# Designing a minibinder against a metal-sulfur cluster assembly factor

This site on a metal-sulfur cluster assembly factor mixes acidic side chains with nonpolar ones, mostly along loops. A binder has to cover greasy surface without stranding the neighboring charges and backbone groups away from water. Every structure and outcome described here comes from prediction, and none is measured.

Target sequence: MVTEEEVMDVLRECYDPEIPINIVDLGFVRGIDIEGDTVHIKLTLTTPGCPMHRTICDDVRNKVLGIKGVKDVEVEFVFDSPWTPEEMSEKAKKQMGFDDK

Starting binder, a helical protein of 71 residues: SLDARLKALIANLNDEVFDLFIDYAEAHEDHNQKRNIRFFRRAFKKTKSPKKRRKMRRMFFVVIRRWILAQ

Backbone model:
């Protein structure tokens, strides 16, 4: 049976095509819900009109479908809480130079 | 193509061009995005490494451009 941790690990291999940071570290993952062999993933993006949404959606769907036991993947884009750069992980912030040194 | 031209422009961004872009974006965005743009500006001002500054200019340009185009 697929676990949330297995899904998160796969999502860490998914990237924004223009920002070389994975979508988990960018703070794009808003929810994961596993119902049997179906995985539901809620994602946000830098903006609702982001042209990269299909590329990211296809990458996520294809990689999560590759997990043993997963038969269906549903990706939903949500924008009720707009993304901010402060939502990036501490690792991503450091990588981009947000530290004080 | 236009995308290729924009990518070349991003690769050649210097601090002065970036500051002009940030000023333009801050003037034209809503109050939530103005706050995010100010966060980028503060982070950029604190960052001294030229390599890190170049990475920041590229990422911030991509993100802010997306916000502008979404209007």
């Amino acid at each position: 049976m697929v676990t949330e941790e297995e899904v998160m690990d796969v999502l860490r291999e998914c990237y924004d095509p223009e920002i070389p940071i994975n979508i988990v570290d960018l703070g794009f993952v808003r929810g994961i819900d596993i119902e049997g062999d179906t995985v539901h993933i809620k994602l946000t993006l830098t903006t609702p009109g982001c042209p990269m949404h299909r590329t990211i959606c296809d990458d996520v769907r294809n990689k999560v479908l590759g997990i043993k036991g997963v038969k269906d993947v549903e990706v939903e884009f949500v924008f009720d809480s707009p993304w901010t750069p402060e939502e990036m992980s501490e690792k991503a912030k450091k990588q981009m130079g947000f530290d004080d040194k | 193509s236009l995308d290729a031209r924009l990518k070349a422009l991003i690769a050649n961004l210097n601090d002065e061009v970036f500051d002009l872009f940030i000023d333009y974006a801050e003037a034209h965005e809503d109050h939530n995005q103005k706050r995010n743009i100010r966060f980028f500006r503060r982070a950029f001002k604190k960052t001294k490494s030229p390599k890190k500054r170049r990475k920041m200019r590229r990422m911030f340009f991509v993100v802010i451009r997306r916000w502008i185009l979404a209007q």

Each trial makes one or more swaps in the template, meaning the best design so far. The starting binder faces the target mainly through helices 3 and 4.

## Trial 1: K55F/W67H

Swapping K55F/W67H into helix 4 gives a predicted loss. In the template, Lys55 only grazes target Gln95 and Met96, while Trp67 rests against target Trp83 and hydrogen-bonds to the backbone of Thr46. The variant cannot be placed reliably, and neither swap can be blamed individually.

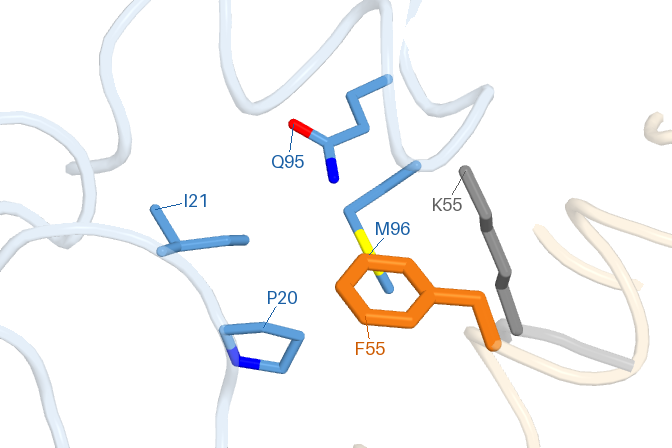
K55F near target Gln95 and Met96, with the old side chain gray, the new one orange and target residues blue. In every panel, a dashed line is a polar contact in that particular model; the discussion ignores those that don't recur across predictions.

## Trial 2: M59E

M59E, in helix 4, is predicted to weaken binding greatly. The binder's Met59 lies against target Ile19, Met88 and Met96, whereas the glutamate variant finds no convincing placement. Burying a carboxylate in this nonpolar patch probably costs too much hydration.

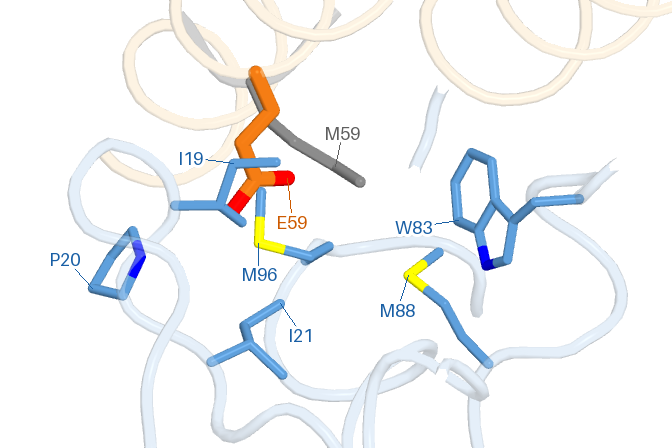
M59E, overlaid on the template's pose, among target Ile19, Met88 and Met96.

## Trial 3: R35N/M59V

With R35N/M59V, predicted affinity is about the same, so the template stays. On helix 3, Arg35 skims target Thr84, and Asn35 has no lasting partner. Val59 keeps target Ile19 and Met96 but loses Met88, while binder Met56 gains contact with Met96. A smaller hydrophobic residue seems tolerable at position 59.

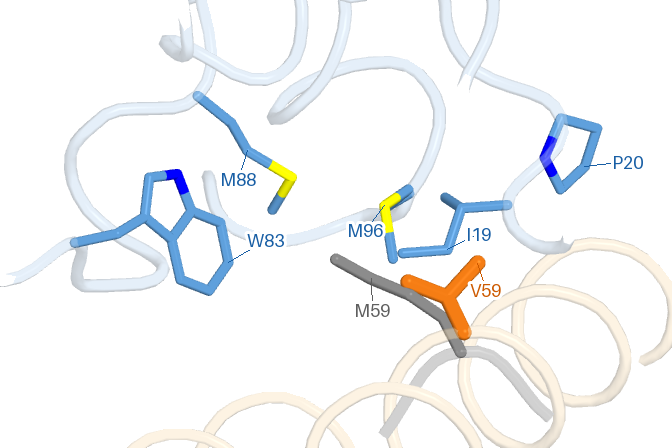
M59V beside target Ile19, Met88 and Met96.

## Trial 4: M59F/W67F

The pair M59F/W67F leaves predicted binding essentially unchanged and is not kept. Phe59 adds target Phe98 to methionine's partners. Phe67, lacking the indole NH, gives up target Thr46 and Trp83 for Thr47. Elsewhere, hydrogen bonds form to target Trp83 and Gln95 and break at Gly97 and Thr46, so the changes may cancel.

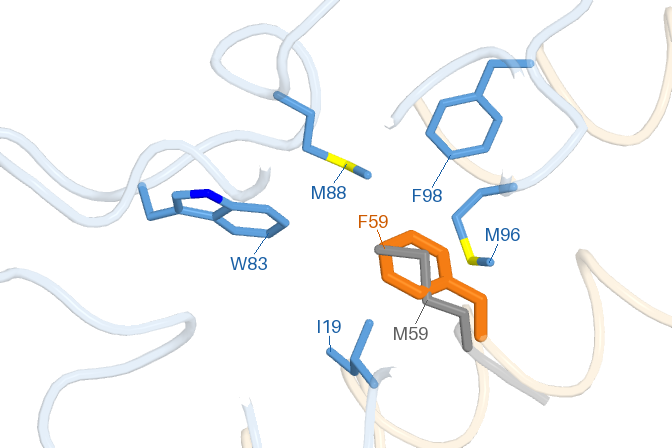
M59F among target Ile19, Met88, Met96 and Phe98.

## Trial 5: K46F/R66K

Predicted affinity decreases sharply with K46F/R66K. Lys46, on helix 3, only brushes target Asp100. Arg66, on helix 4, forms salt bridges with target Asp16 and Glu18, hydrogen-bonds to Thr46 and touches Cys50. The variant has no dependable pose. Lysine may be unable to replace arginine's broad, branched head, although Phe46 could also contribute.

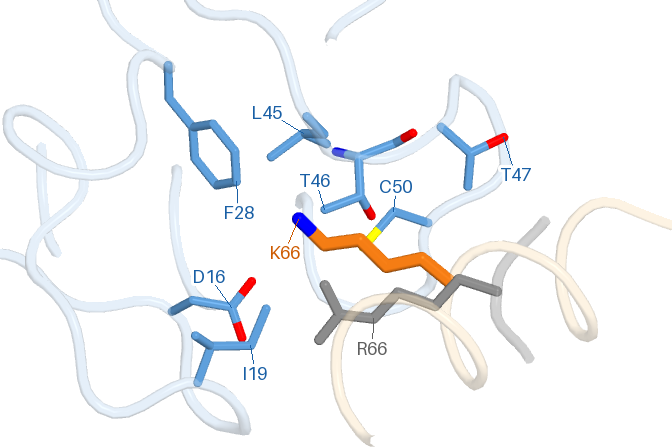
R66K, overlaid on the template's pose, near target Asp16, Thr46 and Cys50.

## Trial 6: R66L

R66L alone produces a large predicted loss. Leucine can supply neither arginine's salt bridges to target Asp16 and Glu18 nor its hydrogen bond, and the complex becomes uncertain. This isolated swap suggests that binder Arg66 is an anchor.

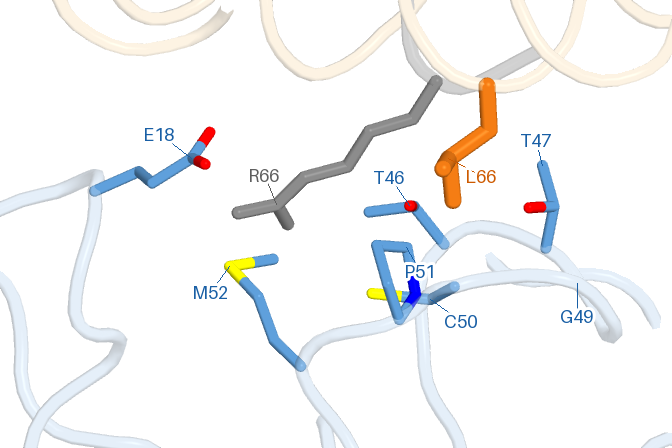
R66L near target Glu18, Thr46 and Cys50.

## Trial 7: K52R/R66I

Under K52R/R66I, both in helix 4, the modelled interface deteriorates badly. The template's Lys52 touches target Gly97 and pairs with Asp99, and arginine preserves its charge. No trustworthy pose emerges, but removing Arg66 from its acidic partners is the likelier cause.

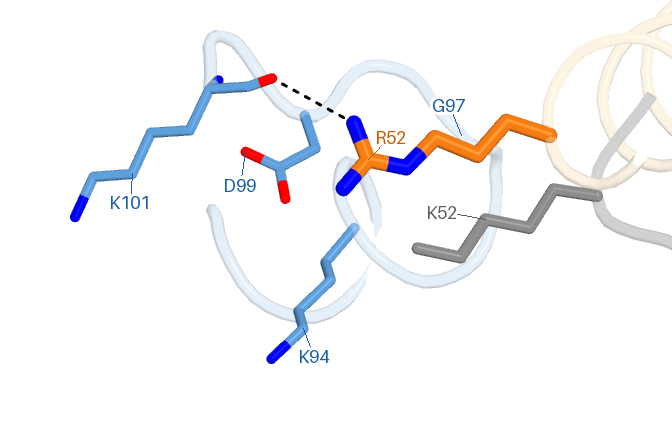
K52R near target Lys94, Gly97 and Asp99.

## Trial 8: V63L

V63L, in helix 4, makes little difference to predicted affinity and is set aside. Leucine keeps valine's contact with target Thr46 and reaches Trp83, which binder Trp67 relinquishes. Binder Lys7 gains a salt bridge to target Glu18, while binder Phe60 leaves target Phe98. The added bulk seems merely to redistribute contacts.

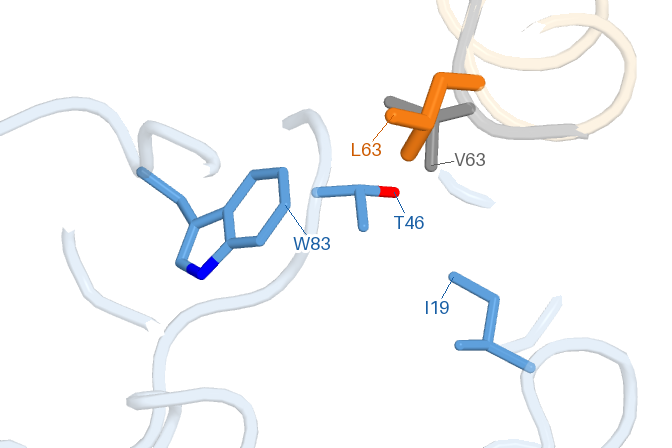
V63L beside target Ile19, Thr46 and Trp83.

## Trial 9: M56W/W67Q

Predicted binding holds roughly level with M56W/W67Q, and the template stands. On helix 4, Met56 touches target Phe98; tryptophan adds Met88 and Met96, including a backbone hydrogen bond to the latter. Gln67, however, loses the hold on target Thr46 and Trp83 and scarcely reaches Thr47. One swap may offset the other.

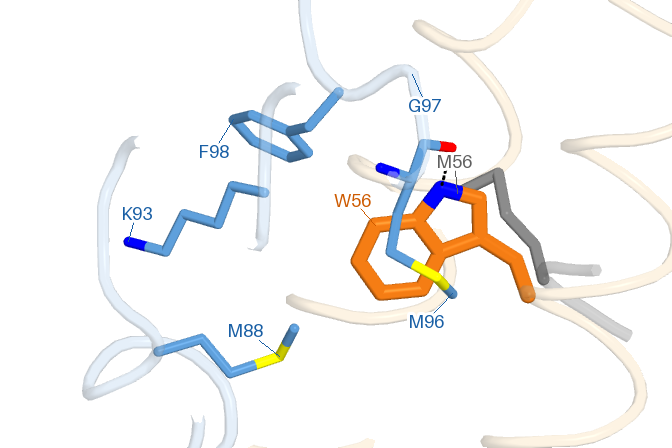
M56W among target Met88, Met96 and Phe98.

## Trial 10: F39G

A large predicted loss follows F39G in helix 3. The binder's Phe39 covers target Pro85, Glu86 and Phe98, and without it no reliable pose is found. Glycine removes that packing surface and may also loosen the helix.

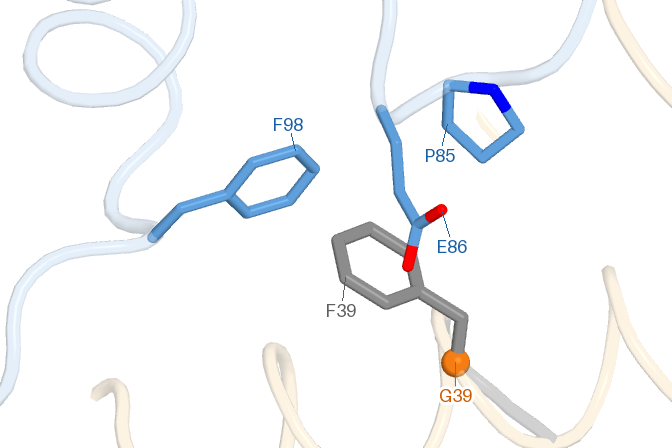
F39G, overlaid on the template's pose, facing target Pro85, Glu86 and Phe98.

## Trial 11: K46R/K52W

A large predicted gain follows K46R/K52W, which becomes the template. Where Lys46 hardly meets target Asp100, Arg46 forms a salt bridge with it and hydrogen-bonds to the Phe98 backbone. Trp52 trades lysine's salt bridge with target Asp99 for packing across Gln95, Met96 and Gly97.

Arginine's reach and tryptophan's flat face plausibly suit this stretch, though their contributions cannot be separated. Helix 3 also gains links from Asn32, Asn36 and Arg42 to target Pro82, Trp83 and Glu86, respectively, while binder Arg66 loses its hydrogen bond to target Thr46.

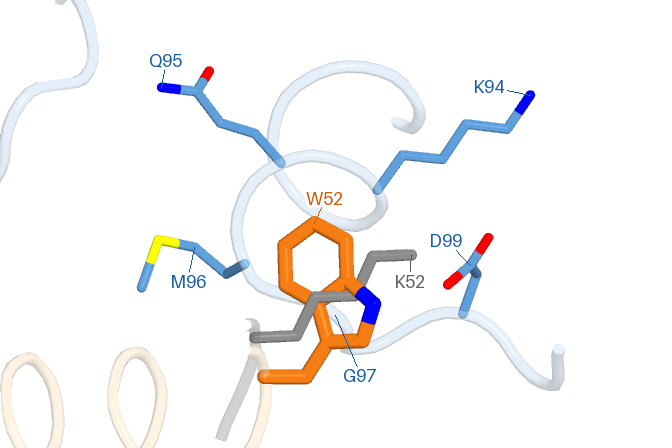
K52W alongside target Gln95, Met96, Gly97 and Asp99.

## Trial 12: V62Y/R66A

V62Y/R66A, in helix 4, is expected to weaken binding severely. The template's Val62 sits against target Glu18 and Ile19, and the variant lacks a credible pose. Tyrosine might crowd that spot, but alanine's inability to pair with target Asp16 and Glu18 fits the other losses at binder position 66.

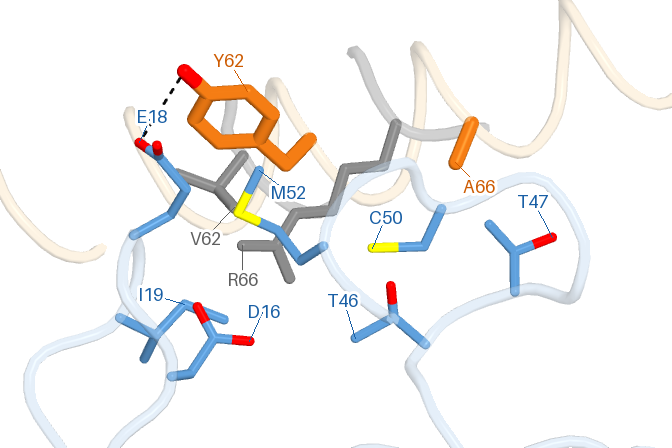
V62Y/R66A near target Asp16, Glu18, Ile19 and Cys50.

## Trial 13: A43K/M59F

The modelled interface deteriorates greatly with A43K/M59F. On helix 3, Lys43 keeps alanine's contact with target Phe98 and adds a salt bridge to Asp100. Phe59 retains most of methionine's partners but loses target Trp83. Binder Asn36 and Arg42 also lose their links to target Trp83 and Glu86. The rigid ring may shift the fit, but this pair alone cannot show that.

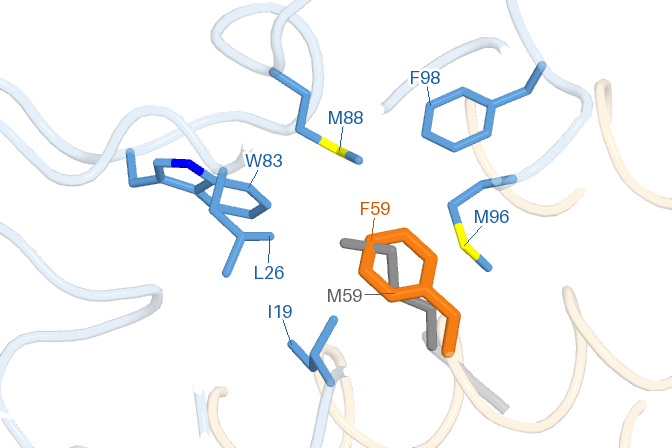
M59F among target Ile19, Trp83, Met88, Met96 and Phe98.

## Trial 14: L20M

With L20M, in helix 2, predicted affinity decreases steeply. Binder Leu20 has no persistent target partner, and the variant's placement is uncertain. Contacts do not explain the result; disturbed packing within the binder is one possibility.

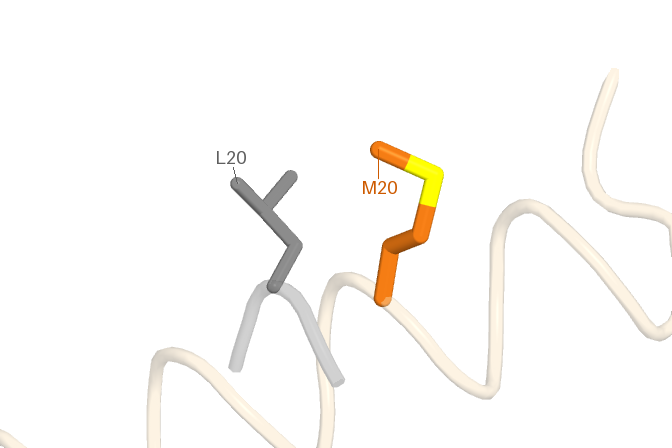
L20M, overlaid on the template's pose, with no target residue close enough to draw.

## Trial 15: W67F

By itself, W67F brings a large predicted loss. In this template Trp67 only grazes target Thr47, so contacts do not explain why the variant has no reliable pose. The same swap is tolerated alongside M59F in trial 4, suggesting that context matters.

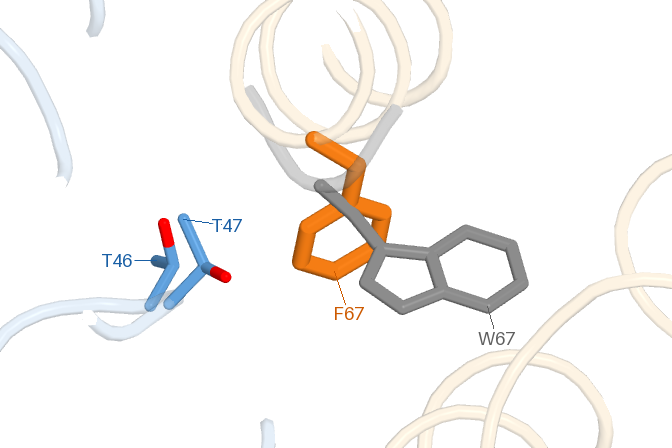
W67F beside target Thr46 and Thr47.

## Trial 16: F39Y/A70G

F39Y/A70G is predicted to weaken binding substantially. The template's Phe39 meets target Pro85, Glu86 and Phe98, while Ala70, near the end of helix 4, touches target Gly49. Tyrosine's hydroxyl may fit poorly, or glycine may fray the helix. With both changed and no dependable pose, the cause stays open.

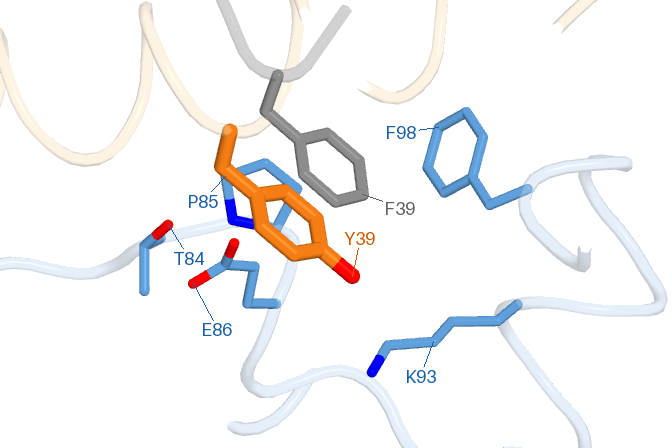
F39Y, overlaid on the template's pose, near target Pro85, Glu86 and Phe98.

## Trial 17: A43K

Predicted affinity increases with A43K alone, and the swap is kept. Like alanine, Lys43 touches target Phe98, but it also takes over the hydrogen bond to that residue's backbone from binder Arg46 and forms a salt bridge with target Asp100. Its long stem and charged tip appear to suit this aromatic and acidic pairing. The loss in trial 13 therefore points to M59F, alone or in combination with Lys43.

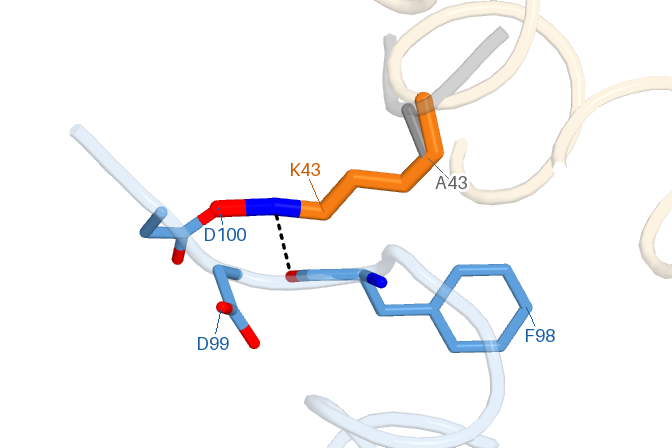
A43K beside target Phe98, Asp99 and Asp100.

## The resulting design: A43K/K46R/K52W

The best design overall carries A43K/K46R/K52W, with a large predicted gain over the start and a confidently modelled interface.

Final sequence: SLDARLKALIANLNDEVFDLFIDYAEAHEDHNQKRNIRFFRRKFKRTKSPKWRRKMRRMFFVVIRRWILAQ

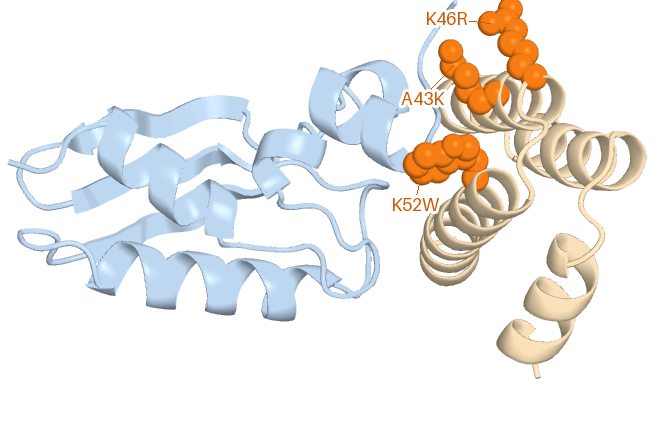
The final complex, with the target pale blue, the binder pale orange and the A43K/K46R/K52W side chains as orange spheres.

## What this target wants from a binder

The predictions favor a nonpolar center flanked by positive charges. In the center, binder position 59 suits a flexible hydrophobic residue such as methionine, against target Ile19, Trp83, Met88, Met96 and Phe98. Binder position 39 suits phenylalanine over target Pro85, Glu86 and Phe98.

On one flank, the models favor arginine at binder position 66, facing target Asp16 and Glu18. On the other, they favor lysine at 43, reaching target Phe98 and Asp100, together with the binder pair Arg46 and Trp52. Of that pair, Trp52 retains clear contacts in the final model, across target Gln95 to Gly97. Binder Asn32, Asn36 and Arg42 add polar links to the target's Trp83 backbone and Glu86.

The predictions argue against replacing binder Arg66, putting an acid at 59 or stripping the ring from 39. Phenylalanine at 59 or 67 is risky in the improved template, and even a mild swap away from the interface, at Leu20, can be costly. Extra packing at 56 or 63 brings no net predicted gain in the variants tried.